Q: What is the target, and where does the antibody sit on it?

A: It is a proteinase inhibitor of family I13 from a flowering plant. The site centers on an exposed, largely hydrophobic loop, bordered by charged residues and a helix. All the structures and effects discussed here are computed from predictions of the interface, not measured.

Q: These are the sequences, numbered sequentially along each chain rather than by an antibody scheme.

Target: MASICEQVEQGKTSWPELVGETGECAATTIKNENPLVNTRIILEGTVIPLIYICDRVLIWVNDKGITIQTPTIG

Starting antibody Fv: VH: QVQLVQSGAEVKKPGASVKVSCKGSGYTFTRSFIHWVRQAPGQRLEWIGEINTNNGNTKYNQKFKGRVTLTVDISASTAYMELSSLRSEDTAVYYCARLVGSSGSGGGLDIWGQGTLVTVSS VL: DVVMTQSPLSLPVTPGEPASISCRSSQSLLDFEGYNLLNWYLQKPGQSPQLLIYGASNRFSGVPDRFSGSGSGTDFTLKISRVEAEDVGVYYCMQLLQPPATFGQGTKVEIK

This is the structural model for those sequences.
Amino acid sequence: MASICEQVEQGKTSWPELVGETGECAATTIKNENPLVNTRIILEGTVIPLIYICDRVLIWVNDKGITIQTPTIG
Amino acid sequence: QVQLVQSGAEVKKPGASVKVSCKGSGYTFTRSFIHWVRQAPGQRLEWIGEINTNNGNTKYNQKFKGRVTLTVDISASTAYMELSSLRSEDTAVYYCARLVGSSGSGGGLDIWGQGTLVTVSS
Amino acid sequence: DVVMTQSPLSLPVTPGEPASISCRSSQSLLDFEGYNLLNWYLQKPGQSPQLLIYGASNRFSGVPDRFSGSGSGTDFTLKISRVEAEDVGVYYCMQLLQPPATFGQGTKVEIK
């Protein structure tokens, strides 16, 4: 069976259409469209580690919970 | 096979610039970070910076104070490191390395280039 | 910058015996998800570094099970249960939590 990274790679990897949606709506849409990824809603300005995670989508939100950049795997 | 292949050794004079290439093969180049690390003779490994190979976003070690520029050419599956205003203390082996991880465990630099010796001498 | 301190810096070992290398960071390496961003690398003579352990305790693919990592926060340990001749080289810990990423000084492991 292909590794999780290989399997995730075969699905959708970027969601430009979700900028402007709430983080919760974005998370639901992303999980529906690629069930192998894990989403995490993150407040803008949060320091994140120097790593690429092949089955994660970070959803960056402002202080009103609105998605402010394209969610992508990483 | 997954590999990173770097350009050959360089000899430079102080004040010059060097551009080292790092070509990835055997994996999806745009689904990783490329980190650059150097090692001066007899010294510990030193981090230079990282680049997101999909969008070109970079983070740099401020020690280099704007002397380093990291870029990618996605169509060539190649990352580049340019270091300017070279000094004798920049003499080192320069490595590129891939970072890919997964949820729950993080990741590490799992594939390293063979290294590029850059010698800076007057 | 996060300072990484290794101990010992030189470690002569007898083949077949255990070895232990300590790494301490100047601040916690736990990320926003509670994972430790600490890796271990081996650089054999004349070679590029190779990944042994990521996330403090996860063995990288192909790494023999005699290698194990442990620790959390600021104190980490790499253990080799029975040292073999092929294990000689310099071992580095590395943090990937905050830029600049930083390495320990290295621990040179030698036979005898």

What does heavy-chain Arg31 to Gly do?

A: The arginine, in CDR-H1, lies against target Glu9, Thr13 and Tyr52 and hydrogen-bonds to Thr13. Removing it is predicted to boost binding, so this variant becomes the parent. Glycine only grazes the target, and heavy-chain Thr28 and His35 lose hydrogen bonds, but heavy-chain Asn54 gains one to target Tyr52. Arginine may fit awkwardly here despite its contacts.

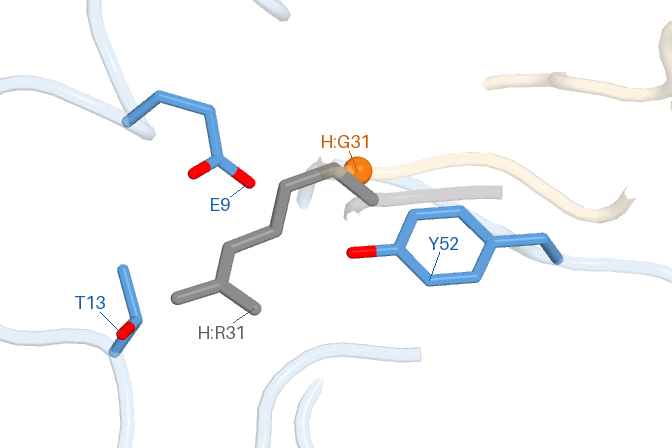
Heavy-chain Arg31 (gray) to Gly (orange), with target Glu9, Thr13 and Tyr52 in blue. These views use one predicted model apiece and draw its polar contacts as dashes; some don't hold up in repeat predictions, and the text doesn't count them.

Q: And heavy-chain Ser103 to Arg?

A: This CDR-H3 serine hydrogen-bonds to target Asn38 and Asp55. Predicted binding is reduced. Arginine rests against Asn38 and keeps the backbone bond to Asp55, but the side-chain bonds disappear. A short hydroxyl probably suits this polar spot better than a long, charged chain.

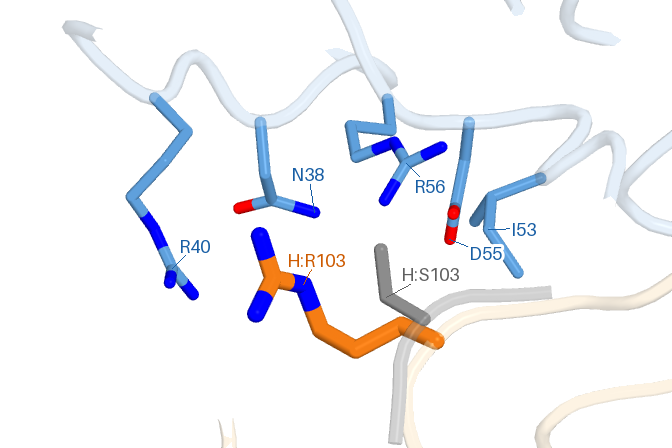
Heavy-chain Ser103 to Arg, near target Asn38, Arg40, Asp55 and Arg56.

Q: What about heavy-chain Ser32 to Arg with light-chain Ala101 to Thr?

A: The serine brushes target Tyr52, and the alanine target Leu50. The pair is predicted to be severely damaging. The antibody cannot be placed reliably on the target, so there are no contacts to explain the result.

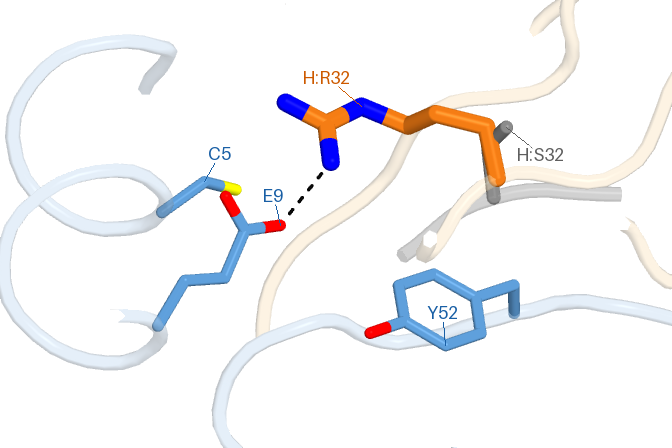
Heavy-chain Ser32 to Arg, with target Cys5, Glu9 and Tyr52.

Q: How does heavy-chain Ser32 to Phe fare on its own?

A: It replaces the same serine at the edge of target Tyr52, and is computed to be strongly unfavorable. Again no dependable arrangement emerges. Position 32 may lack room for a large side chain, perhaps because bulk distorts CDR-H1.

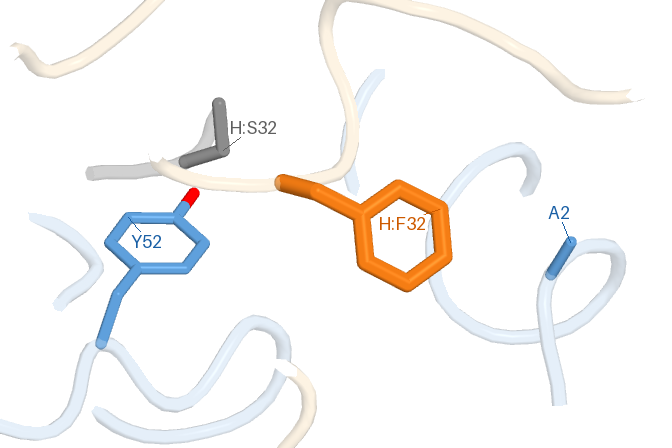
Heavy-chain Ser32 to Phe, with target Ala2 and Tyr52.

Q: Suppose heavy-chain Ser102 goes to Gly and light-chain Leu37 to Val?

A: The serine skims target Ile4, Ile53, Cys54 and Asp55, while the leucine covers target Pro49 and Ile51. This variant is predicted to diminish binding. Glycine loses Ile4, and valine keeps Pro49 but no longer reaches Ile51. Less hydrophobic cover or a floppier CDR-H3 could be responsible.

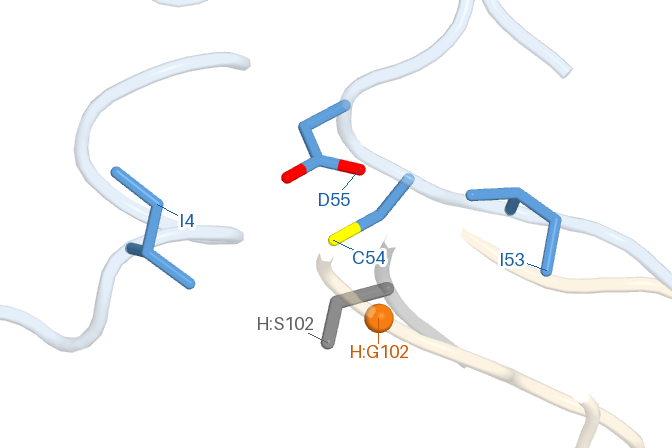
Heavy-chain Ser102 to Gly, beside target Ile4, Ile53, Cys54 and Asp55.

Q: What happens with heavy-chain Gly31 to Arg plus heavy-chain Ser102 to Val?

A: Both parent residues make only glancing contacts, the glycine with target Glu9 and Tyr52, the serine around target Ile4 and Cys54. The combination is predicted to destabilize the complex. Arginine forms a salt bridge with Glu9 and valine meets Ile4, yet heavy-chain Asn54 loses its bond to Tyr52. That fits the earlier preference for glycine over arginine, though valine may contribute.

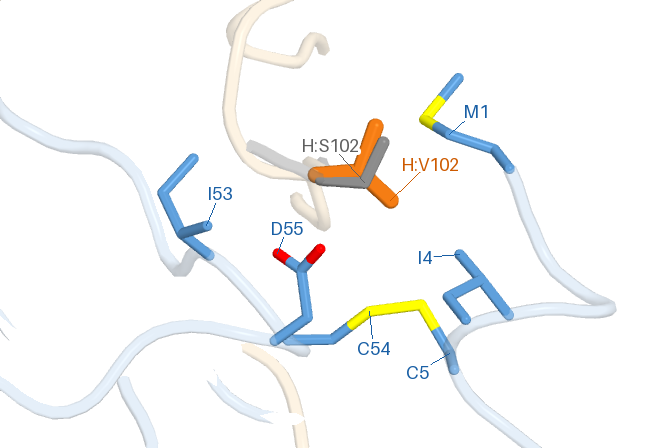
Heavy-chain Ser102 to Val, near target Ile4, Cys5, Ile53 and Cys54.

Q: And light-chain Leu96 to Ile?

A: This CDR-L3 leucine nestles against target Leu50, and their backbones share a hydrogen bond. The substitution is computed to be unfavorable. Isoleucine keeps that bond but leans on target Ile51 instead, while heavy-chain Lys59 leaves Leu50 and heavy-chain Asn54 releases target Tyr52. Branching close to the backbone may nudge the interface out of line.

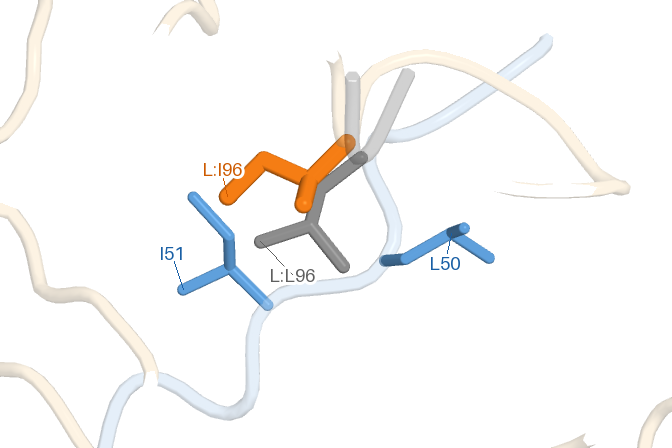
Light-chain Leu96 to Ile, with target Leu50 and Ile51.

Q: What comes of heavy-chain Ser102 to Tyr with light-chain Phe32 to Leu?

A: The serine's contacts are faint, whereas the phenylalanine spreads across target Arg40, Ile42, Thr46, Ile48 and Pro49. Predicted binding is greatly reduced. Tyrosine settles against target Ile4, Cys5 and Cys54, but leucine merely brushes Arg40 and Thr46, and heavy-chain Ser103 loses its bond to target Asn38. Losing the broad aromatic face is a plausible cause, although crowding by tyrosine is also possible.

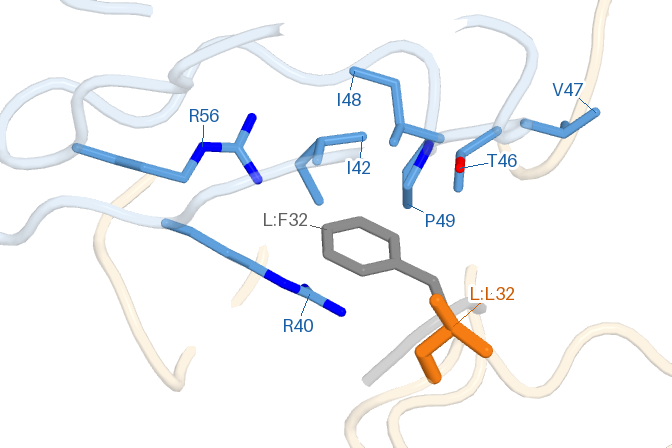
Light-chain Phe32 to Leu, among target Arg40, Ile42, Thr46, Ile48 and Pro49.

Q: How about heavy-chain Glu50 to Thr?

A: The glutamate, in CDR-H2, lies against target Leu50. Predicted binding is essentially unchanged, and the parent stays. Threonine makes no lasting contact and the side chain of light-chain Leu96 slips off Leu50, but heavy-chain His35 now touches that target residue and hydrogen-bonds to its backbone. The gains and losses seem to cancel.

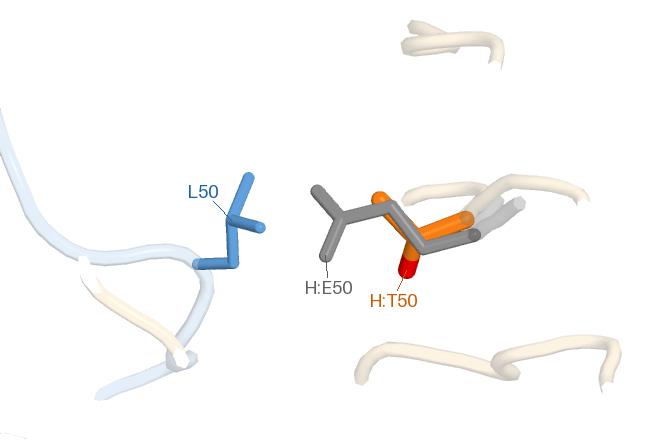
Heavy-chain Glu50 to Thr, with target Leu50.

Q: What does heavy-chain Phe33 to Met do?

A: The ring spans target Leu50, Ile51 and Tyr52. Replacing it is predicted to diminish binding. Methionine holds only Tyr52, and heavy-chain Lys59 loses Leu50. A slim, flexible chain probably covers this hydrophobic stretch less well than a flat ring.

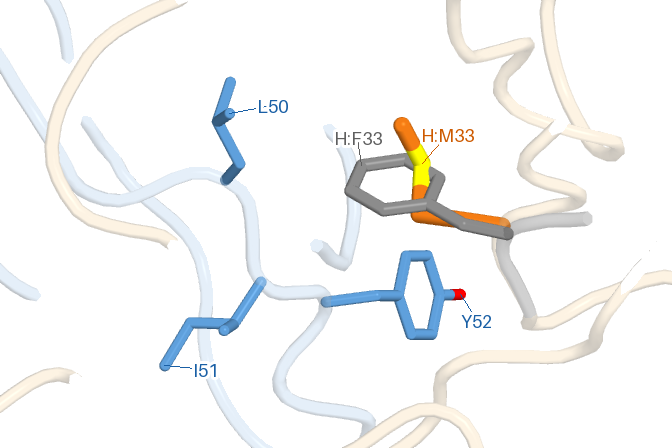
Heavy-chain Phe33 to Met, beside target Leu50, Ile51 and Tyr52.

Q: And Gly31 to Met with Ser105 to Arg, both in the heavy chain?

A: The glycine grazes target Glu9 and Tyr52, and the serine has no consistent partner. The pair is predicted to be advantageous and becomes the parent. Methionine lies against target Glu9, Thr13 and Ile73, with a backbone hydrogen bond to Tyr52, while arginine skims target Tyr52 and Ile53. The antibody also shifts: heavy-chain Thr28 regains Glu9, heavy-chain Asn54 releases Tyr52, and heavy-chain Phe33 trades target Leu50 and Ile51 for Gly74. An uncharged, flexible chain may fill the space beside the helix well, but neither substitution can take sole credit.

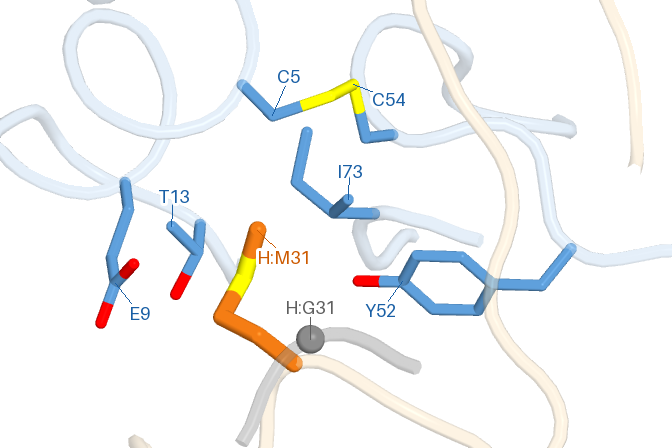
Heavy-chain Gly31 to Met, with target Glu9, Thr13, Tyr52 and Ile73.

Q: On that parent, what about heavy-chain Ser32 to Ile and heavy-chain Gly101 to Phe?

A: Both residues lightly contact target Tyr52, and the glycine also target Cys5. The variant is predicted to destabilize the complex severely. Isoleucine adds no contact, and phenylalanine reaches target Ile53, but the antibody moves. Heavy-chain Thr28 loses target Glu9, and heavy-chain Met31 loses its backbone bond to Tyr52. Crowding seems likely, in keeping with the other bulky replacements at position 32.

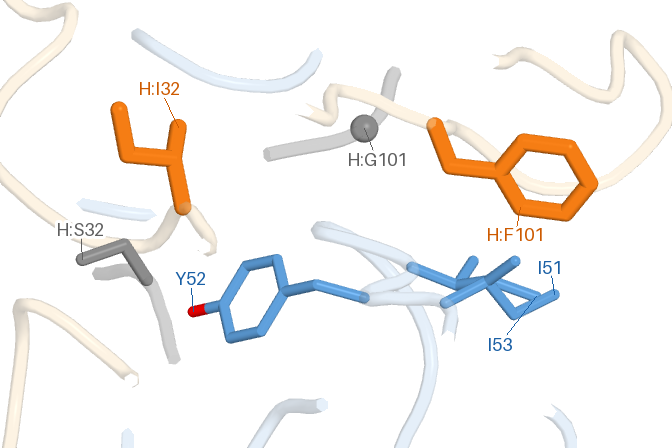
Heavy-chain Gly101 to Phe and Ser32 to Ile, with target Ile51, Tyr52 and Ile53.

Q: How do heavy-chain Gly101 to Ser and heavy-chain Ser103 to Ala fare?

A: The glycine sits loosely by target Cys5 and Tyr52, while Ser103 now touches target Ile4 and hydrogen-bonds to target Asp55. Together they are computed to be unfavorable substitutions. The new serine bonds to the backbone of Tyr52, and alanine keeps Ile4 but loses Asp55. Backbone bonds from heavy-chain Ser102 and Gly104 to target Cys54 and Asp55 also vanish, suggesting that CDR-H3's hydrogen bonds depend on one another.

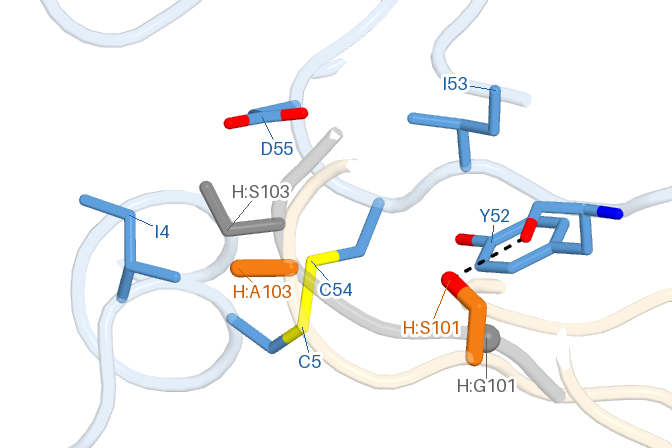
Heavy-chain Ser103 to Ala and Gly101 to Ser, near target Ile4, Tyr52, Cys54 and Asp55.

Q: What about heavy-chain Thr28 to Leu with light-chain Pro99 to Leu?

A: The threonine hydrogen-bonds to target Glu9, and the proline sits against target Val47 and Leu50. This is predicted to diminish binding sharply. Heavy-chain Leu28 meets target Glu6 and Glu9 without a hydrogen bond, and light-chain Leu99 hardly reaches Leu50. Heavy-chain Met31 and Asn54 lose their bonds to target Tyr52 and Ser14. Proline's rigidity may shape CDR-L3, and leucine may suit the acidic helix poorly, but the two effects cannot be separated.

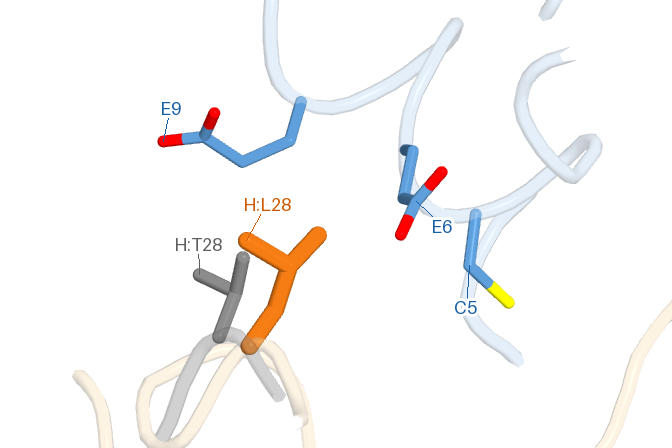
Heavy-chain Thr28 to Leu, with the parent overlaid on the new pose, beside target Cys5, Glu6 and Glu9.

Q: And heavy-chain Thr53 to Pro with light-chain Leu96 to Asp?

A: The threonine has no stable target contact, while the leucine holds target Leu50 by side chain and backbone. Predicted binding is improved, and both substitutions are kept. Proline stays off the target, aspartate retains only the backbone bond, and heavy-chain Thr28 loses its snug fit against target Glu9. These contacts do not explain the gain, though proline might stiffen CDR-H2 in a useful shape.

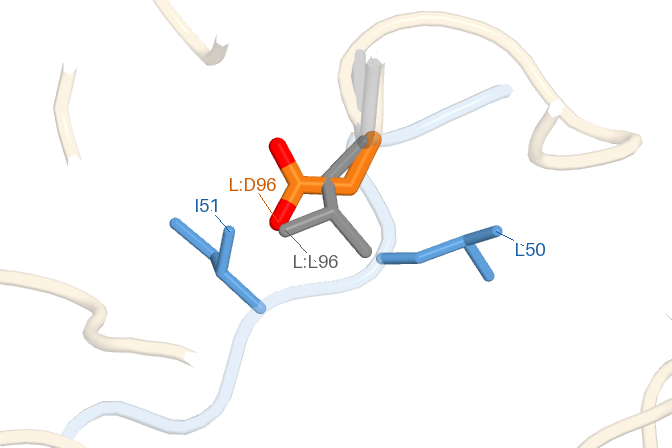
Light-chain Leu96 to Asp, with target Leu50 and Ile51.

Q: Which design is best overall?

A: That last variant, whose predicted binding is greatly improved over the start, with a confidently modelled interface. It carries heavy-chain Arg31 to Met, Thr53 to Pro and Ser105 to Arg, plus light-chain Leu96 to Asp.

Its sequence: VH: QVQLVQSGAEVKKPGASVKVSCKGSGYTFTMSFIHWVRQAPGQRLEWIGEINPNNGNTKYNQKFKGRVTLTVDISASTAYMELSSLRSEDTAVYYCARLVGSSGRGGGLDIWGQGTLVTVSS VL: DVVMTQSPLSLPVTPGEPASISCRSSQSLLDFEGYNLLNWYLQKPGQSPQLLIYGASNRFSGVPDRFSGSGSGTDFTLKISRVEAEDVGVYYCMQDLQPPATFGQGTKVEIK

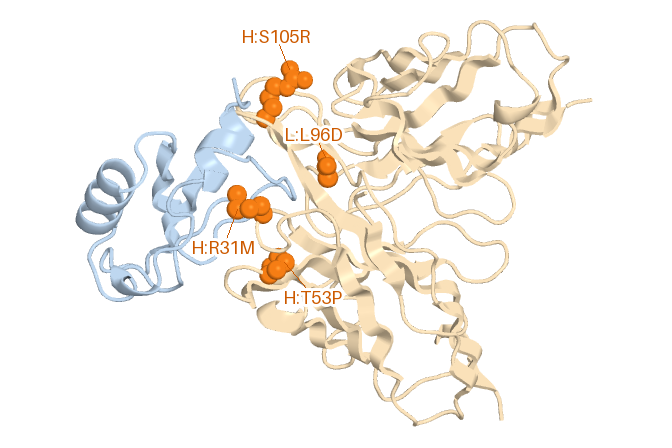
The final complex, with the target pale blue, the antibody pale orange and the substituted side chains as orange spheres.

Q: So what does this target want from a binder?

A: The predictions favor hydrophobic cover for the target loop from Val47 to Tyr52, supplied by heavy-chain Phe33, Trp47 and Leu99 and light-chain Leu37, Leu97 and Pro99. Around it they favor hydrogen bonds: the backbone of light-chain position 96 to target Leu50, small heavy-chain Ser102, Ser103 and Gly104 to target Cys54 and Asp55, and heavy-chain Asn52, Asn54 and Asn55 to target Thr72, Ser14 and Thr70. Heavy-chain Met31 with Arg105, and heavy-chain Pro53 with light-chain Asp96, are supported only as pairs.

They disfavor arginine at heavy-chain 31 or 103, bulk at heavy-chain 32, methionine in place of the ring at heavy-chain 33, and isoleucine at light-chain 96. Paired substitutions also suggest, less certainly, keeping heavy-chain Thr28 and Gly101 and light-chain Phe32 and Pro99.